Interviewer: The target is a DUF1269 domain-containing protein: MTAPVFAGPVDYAVFTFPLGASLHSGLLAVRERVSAGMIDVLDIDAVRRGDDDRGERMPLPEVLDVDHPDIQQLVAAQSFLLDDEDLTDIATELGASRYALVIVYEDRSLAPAAEAFALAGGLELFSGAMDIADLQTVVEKEDIS

The starting antibody Fv, numbered sequentially along each chain, is: VH: QVQLVQSGAEVKKPGSSVKVSCKASGGSISSTAISWVRQAPGQGLEWMGWINPLLDNINYAQKFQGRVIITADESSNTAYMELNSLKSEDTAVYYCAKDLPEGEFPGSITLHYAFEIWGQGTMVTVSS VL: DIVLTQTPLSLPVSLGDQASISCRSSQSRQGLLNGSVVHWYLQKPGQSPKLLIYKTSNRASGVPDRFSGSGSGTDFTLKISRVEAEDLGVYFCSQKGSSPSITFGAGTKLELK

Modelled complex:
Amino acid sequence: MTAPVFAGPVDYAVFTFPLGASLHSGLLAVRERVSAGMIDVLDIDAVRRGDDDRGERMPLPEVLDVDHPDIQQLVAAQSFLLDDEDLTDIATELGASRYALVIVYEDRSLAPAAEAFALAGGLELFSGAMDIADLQTVVEKEDIS
Amino acid sequence: QVQLVQSGAEVKKPGSSVKVSCKASGGSISSTAISWVRQAPGQGLEWMGWINPLLDNINYAQKFQGRVIITADESSNTAYMELNSLKSEDTAVYYCAKDLPEGEFPGSITLHYAFEIWGQGTMVTVSS
Amino acid sequence: DIVLTQTPLSLPVSLGDQASISCRSSQSRQGLLNGSVVHWYLQKPGQSPKLLIYKTSNRASGVPDRFSGSGSGTDFTLKISRVEAEDLGVYFCSQKGSSPSITFGAGTKLELK
């Protein structure tokens, strides 16, 4: 087994829902981002709080319409990256009538540009993440009258 | 921006109960989880539990399980901590604190447990 | 439960000195979502704690850039590049454990020599 090669930052999002919520339009929006090459979904899980307060994976057919072709493609991304500690961290945030959806993804929004720059002889000098609060401070400074 | 104002100091007898209030202004009490943290005189900080009203979620530290009740009343924008069966070692300043309001996306679960906003503290003295 | 050990418990300094405070966790977090991170607070006499650093290295809003945090695994450090009078007080680290627990270190008192 070879380790995967990731091009962009890898991040995650955890969303919570009441039982019975329809996730369809949100998942289709995720699928559209994947189809546009903006992200690659590396894992998807549904998590609930178990009787012993541990996190438990929910079978995805219990919360997703797995017969829809675009949803099937997201389900196929399930790779079980989260361990029991991760699942329990999520579960301790949940009320009894709620569950969570976790999406682990790679940000590929600049991948086509990076490839084109590489063909032009470009090299990545450095990259990093910026705290949005720091950015907001800079923007507010420029807006001072 | 959000401010937390707590109820005043209390003197209690052993075996009684205390209920401390924590009123938010400049924002909603329910915008992020609220924790209760205490500090005995000259001592460090001790987490007691949290409530996240948006998620219908309450968790208590094991040491206080069964003695502490944490609630929130959104209509009065106030959180409460009630500690029962008071003992002299419960003499402390009790703080409410709000978690940093950060998920990367609106509506995502926050896993920080970094307390950005603190109330001024409420001294509870337990003596006979 | 997690135990956080802070060293030193007392740190005498002169104004303008560099100060360094250590926080050691009894456990290393293994999950991907909540890695091994700590938060740092300053409590001045008669005041509530104030958040300085969250998730090991991120400065909270309004915290001067002379404060920096670093670390991974079980070992974490808060540094102050040039101590000012307003920096005096007790510094606490904190960490969230696996089952709902939040632990604070015993504190480090930064005080004038």

Designer: All structures and binding effects here are computed predictions, not measurements.

Interviewer: Do the heavy-chain edit H:E104Q and light-chain edit L:L33P make a better binder?

Designer: No, a worse one is predicted, with no reliable pose. H:Glu104 in CDR-H3 has no stable contact, whereas L:Leu33 in CDR-L1 nestles against target Tyr12, Leu82, Asp86 and Ile90. Proline could disrupt that packing and the leucine's backbone hydrogen bonds, though neither edit is isolated.

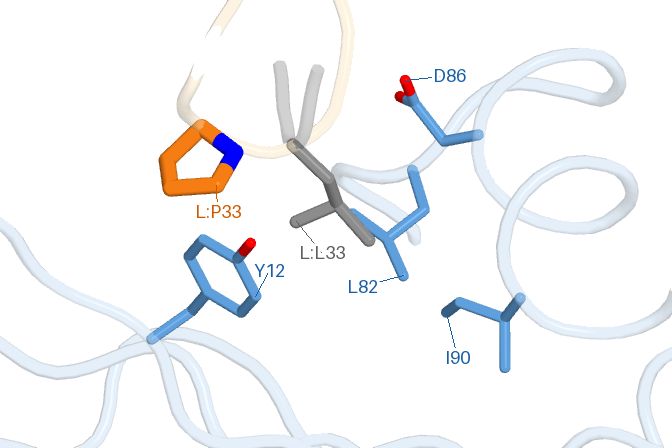
L:L33P, old side chain gray and new orange, with target Tyr12, Leu82, Asp86 and Ile90 in blue. Only one of the repeated predictions is pictured each time, with dashes for its possible hydrogen bonds; the discussion ignores those that don't recur across predictions.

Interviewer: Is L:P100N better, worse or the same as the reference, our best design so far?

Designer: Worse, by prediction. L:Pro100 in CDR-L3 rests against target Thr92, and the asparagine candidate cannot be placed confidently. Proline's rigid ring may both supply packing and shape the loop.

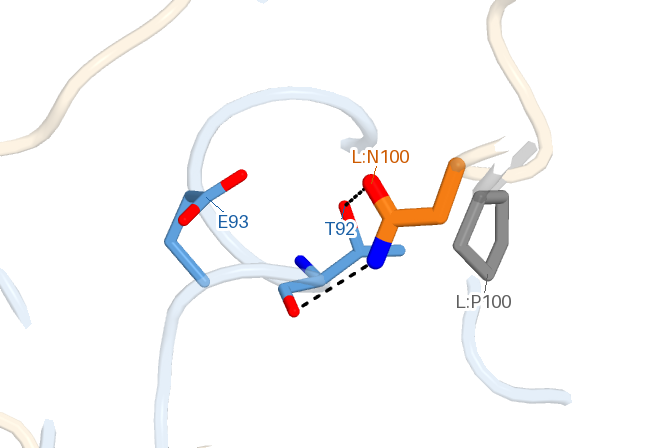
L:P100N with target Thr92 and Glu93.

Interviewer: Is the L:L32V candidate predicted to bind more strongly?

Designer: No, it appears comparable, so the reference stays. The shorter CDR-L1 side chain loses target Leu81, while the backbone still hydrogen-bonds to target Asp86. The Leu81 contact seems dispensable.

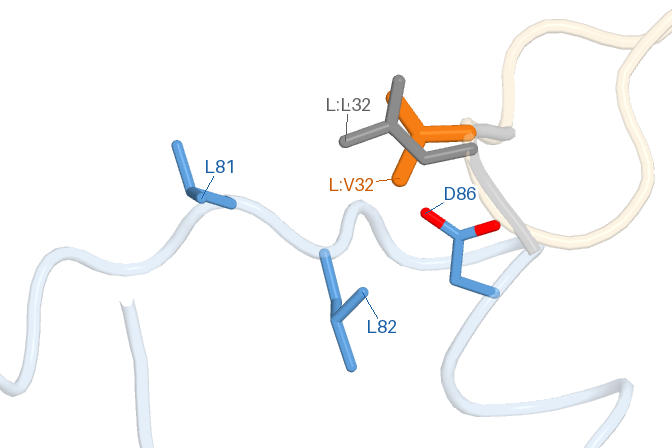
L:L32V with target Leu81, Leu82 and Asp86.

Interviewer: How do H:N57L and H:S108I affect complex formation?

Designer: It is predicted to be disfavoured, with no dependable pose. H:Asn57 in CDR-H2 hydrogen-bonds to the target backbone at Thr92 and Leu94, which leucine's side chain cannot do. H:Ser108 in CDR-H3 only grazes target Val14, making the asparagine the likelier loss, though either edit could contribute.

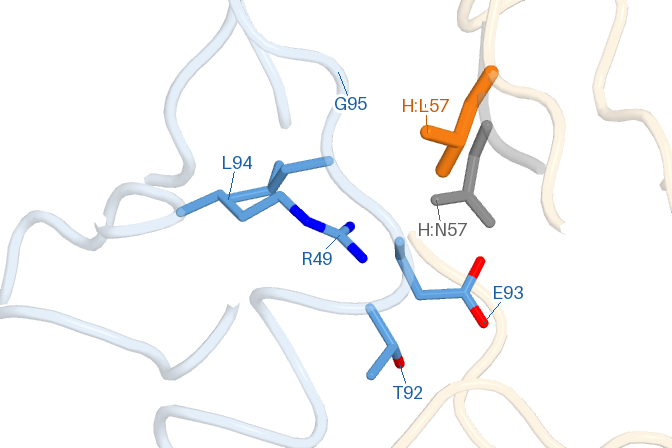
H:N57L with target Arg49, Thr92, Glu93 and Leu94.

Interviewer: Do L:Q30T and L:S98T strengthen binding?

Designer: Yes, predicted binding strengthens, and this becomes the reference. In CDR-L1, L:Thr30 keeps the backbone hydrogen bond to target Glu85 and adds a bond to target Asp83. In CDR-L3, L:Thr98 trades serine's hydrogen bond to that glutamate for packing. Threonine offers both a hydroxyl and a methyl, but the credit cannot be divided between the edits.

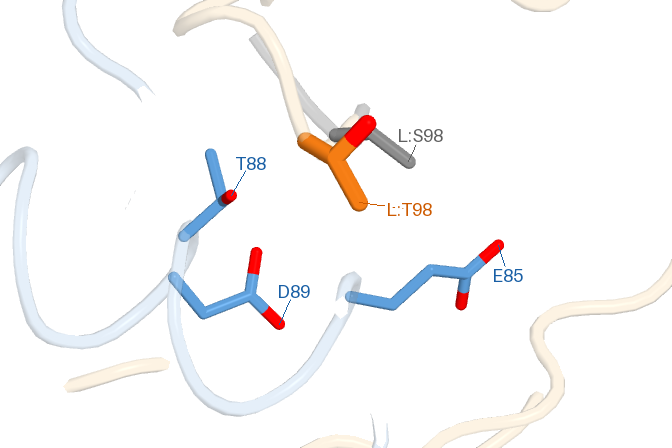
L:S98T with target Glu85, Thr88 and Asp89.

Interviewer: Do H:N57E and L:R29Y make a better binder?

Designer: No, a far worse one is predicted, and its pose is uncertain. Tyrosine cannot form the salt bridges that L:Arg29 in CDR-L1 makes with target Glu85 and Asp89. Glutamate replaces the hydrogen-bond donor of H:Asn57 with negative charge near target Glu93. Both plausibly suit this acidic surface poorly.

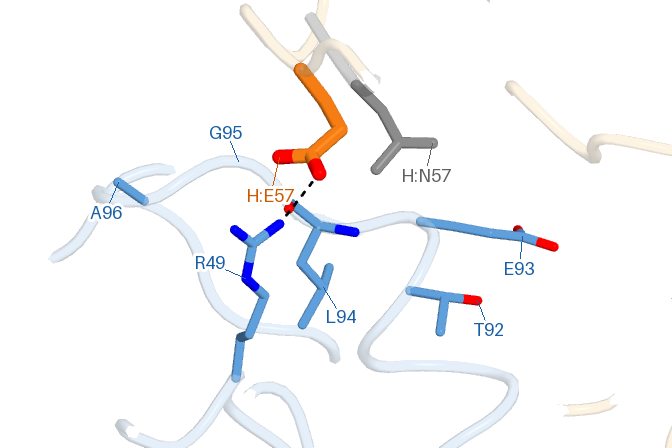
H:N57E with target Arg49, Thr92, Glu93 and Leu94.

Interviewer: Is L:T98K better, worse or the same as the reference?

Designer: Worse, as modelled. Lysine lies against target Glu85 as threonine does, gaining no salt bridge despite its charge. The contacts do not explain the decline.

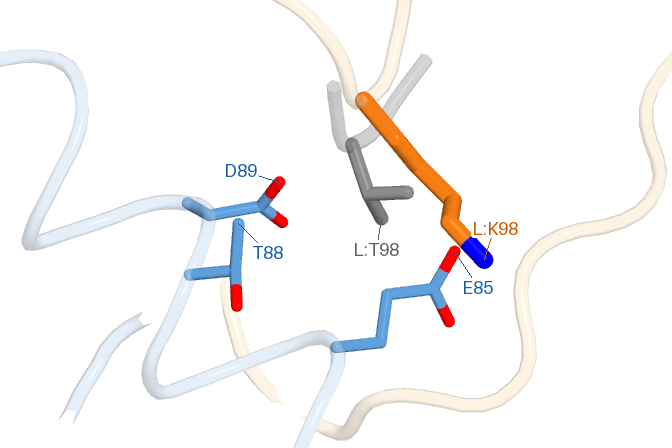
L:T98K with target Glu85, Thr88 and Asp89.

Interviewer: Is the H:L55Q candidate predicted to bind more strongly?

Designer: Yes, it appears to, and it becomes the reference. In CDR-H2, glutamine retains leucine's packing against target Thr16 and backbone bond with target Gly95, while adding hydrogen bonds to target Thr16 and Arg98. An amide seems to suit these polar neighbours. Elsewhere, H:Glu104 no longer sits near the like-charged target Asp11, and H:Ile109 loses its backbone bond with target Val14.

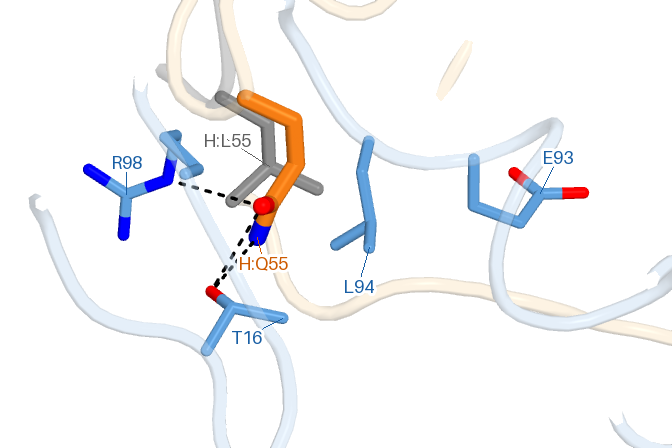
H:L55Q with target Thr16, Glu93, Leu94 and Arg98.

Interviewer: Predict the effect of H:T110P and L:G31K on complex formation.

Designer: It is predicted to be strongly disfavoured. In CDR-H3, proline loses threonine's faint contact with target Glu93. In CDR-L1, L:Lys31 gains a salt bridge to target Asp89 but loses glycine's backbone bond to target Glu85. L:Arg29 switches from target Asp89 to Asp83, and L:Thr30 loses bonds to target Asp83 and Glu85. Despite other new contacts, this rearrangement may be costly, as may proline's constraint on its loop.

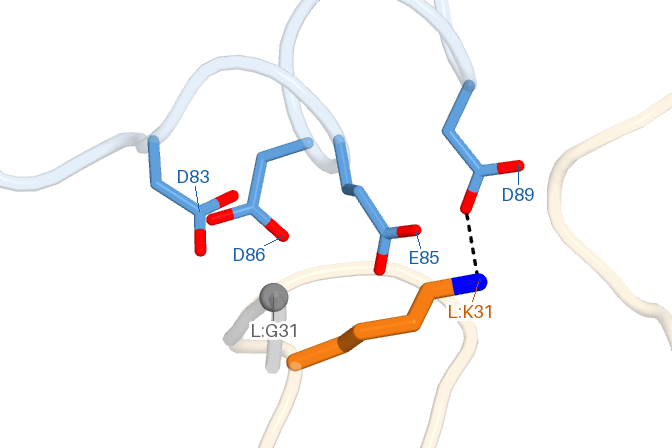
L:G31K with target Asp83, Glu85, Asp86 and Asp89.

Interviewer: Does L:T30N strengthen binding?

Designer: No, predicted binding gets weaker. Asparagine keeps the backbone bond to target Glu85 but loses threonine's side-chain bonds to target Asp83 and Glu85, and L:Leu32 leaves target Leu81. Threonine's hydroxyl seems better placed here than the amide of either asparagine or the original glutamine.

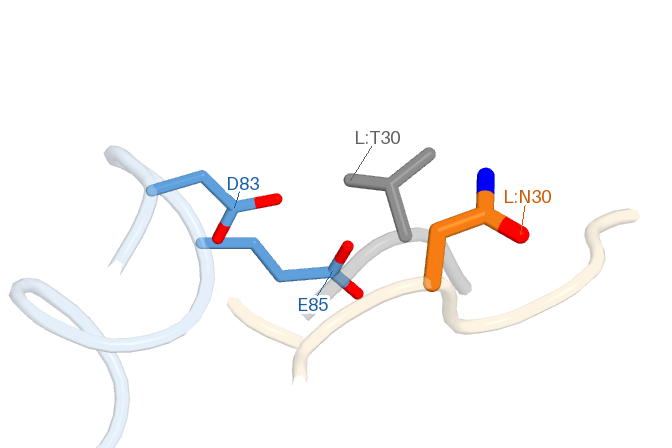
L:T30N with target Asp83 and Glu85.

Interviewer: Do L:R29D and L:L32Y make a better binder?

Designer: No, a far worse one is expected. Arginine's salt bridges give way to a negative charge beside target Glu85. L:Tyr32 keeps the backbone bond to target Asp86 but loses target Leu81. L:Thr30 also loses bonds, although L:Asn34 gains one to target Asp89. Since L:L32V tolerates losing the same packing, charge reversal is the likelier cause, though tyrosine's bulk could matter.

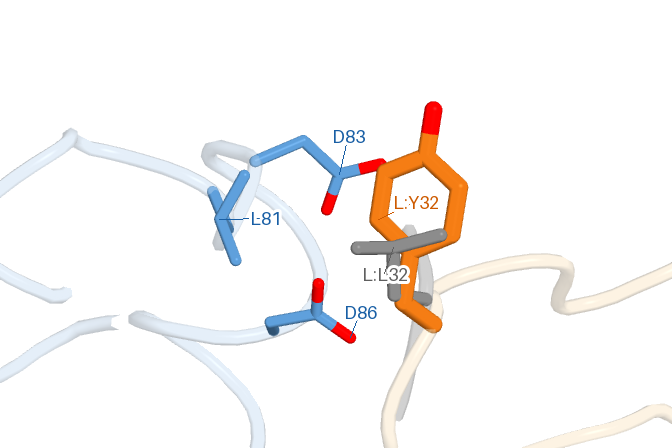
L:L32Y with target Leu81, Asp83 and Asp86.

Interviewer: How does L:L33H compare with the reference?

Designer: It is predicted to be worse. Leucine's packing against target Tyr12, Leu82, Asp86 and Ile90 disappears, and histidine makes only a backbone bond to that tyrosine. The pose shifts: L:Leu32 reaches target Tyr12, L:Thr30 loses bonds, and H:Ile109 leaves target Glu93. This largely hydrophobic patch probably suits leucine better than a polar ring.

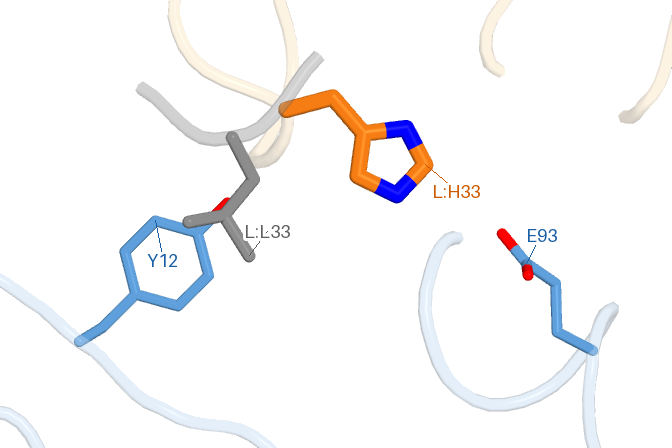
L:L33H with target Tyr12 and Glu93, the old binder laid onto the new pose.

Interviewer: Is the candidate with H:Y113H and L:N34V predicted to bind more strongly?

Designer: Yes, it appears stronger, and both edits enter the reference. H:His113 in CDR-H3 keeps tyrosine's hydrogen bond to target Glu93 without its packing, and H:Trp50 now leans on that glutamate. In CDR-L1, L:Val34 sits against target Asp89, which asparagine only brushes in the previous reference. The fit may be closer, but neither edit can be credited alone.

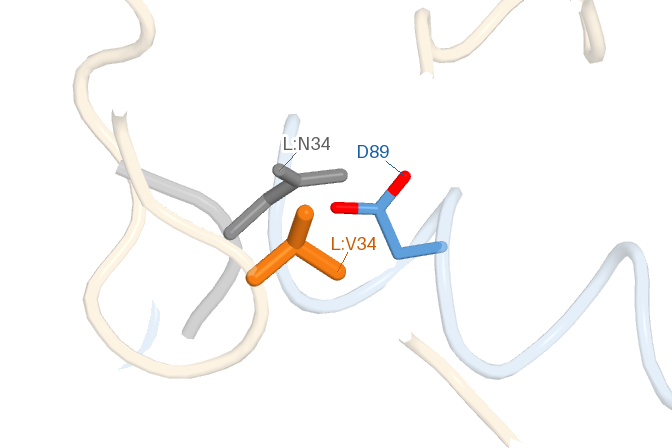
L:N34V with target Asp89.

Interviewer: What do H:W50N and L:V34Y do to complex formation?

Designer: They are predicted to leave it about the same, so the reference stands. In CDR-H2, asparagine loses tryptophan's contact with target Glu93, while L:Tyr34 merely skims target Asp86 and Asp89. L:Leu33 regains a backbone bond to target Tyr12. Perhaps that compensates, or perhaps the lost packing matters little.

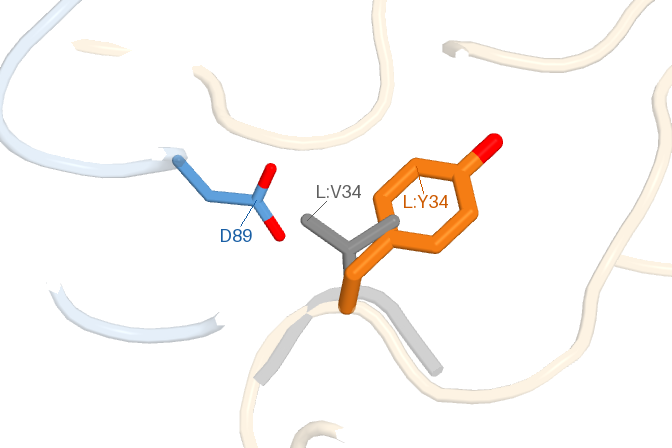
L:V34Y with target Asp89.

Interviewer: Does H:L111M strengthen binding?

Designer: No, predicted binding stays about the same, and leucine is kept. In CDR-H3, methionine still touches target Ile90 but exchanges target Tyr12 for Asp89, while L:Leu33 gains a backbone bond to that tyrosine. Either hydrophobic side chain seems acceptable.

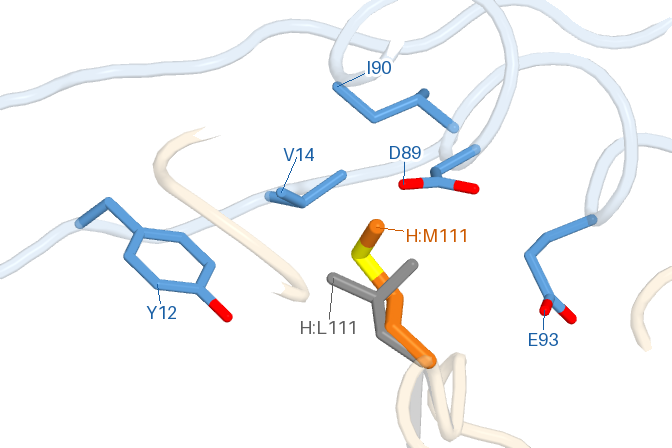
H:L111M with target Tyr12, Asp89 and Ile90.

Interviewer: Which design is best overall?

Designer: The one carrying H:L55Q, H:Y113H, L:Q30T, L:N34V and L:S98T. It is predicted to bind far better than the start, with a confidently modelled interface: VH: QVQLVQSGAEVKKPGSSVKVSCKASGGSISSTAISWVRQAPGQGLEWMGWINPLQDNINYAQKFQGRVIITADESSNTAYMELNSLKSEDTAVYYCAKDLPEGEFPGSITLHHAFEIWGQGTMVTVSS VL: DIVLTQTPLSLPVSLGDQASISCRSSQSRTGLLVGSVVHWYLQKPGQSPKLLIYKTSNRASGVPDRFSGSGSGTDFTLKISRVEAEDLGVYFCSQKGTSPSITFGAGTKLELK

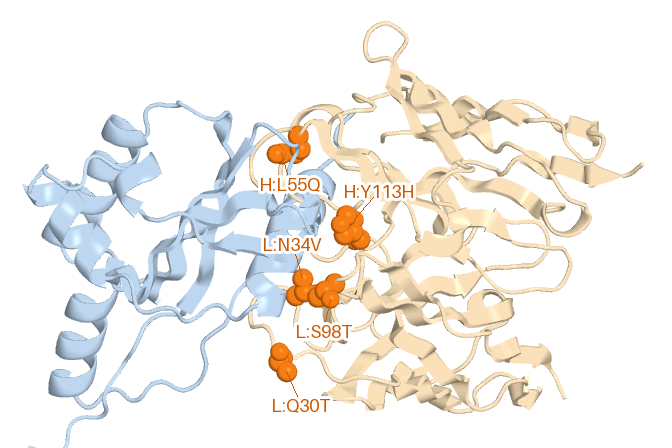
The final complex, target pale blue and binder pale orange, with side chains that differ from the start as orange spheres.

Interviewer: What does this target want from a binder?

Designer: Along the target's acidic stretch from Asp83 to Asp89, the predictions favour positive charge at L:Arg29, a hydroxyl at L:Thr30 and probably the small L:Gly31. L:Lys96 also forms a salt bridge there, though it is never varied. They favour hydrophobic L:Leu33 against target Tyr12, Leu82 and Ile90, and rigid L:Pro100 against target Thr92.

On the heavy chain, they favour amides at H:Gln55 and probably H:Asn57, with H:His113 bonding to target Glu93 and leucine or methionine at H:111. They argue against negative charge facing the target's acids, disturbing CDR-L1's hydrogen bonds, and adding lysine merely because the surface is acidic.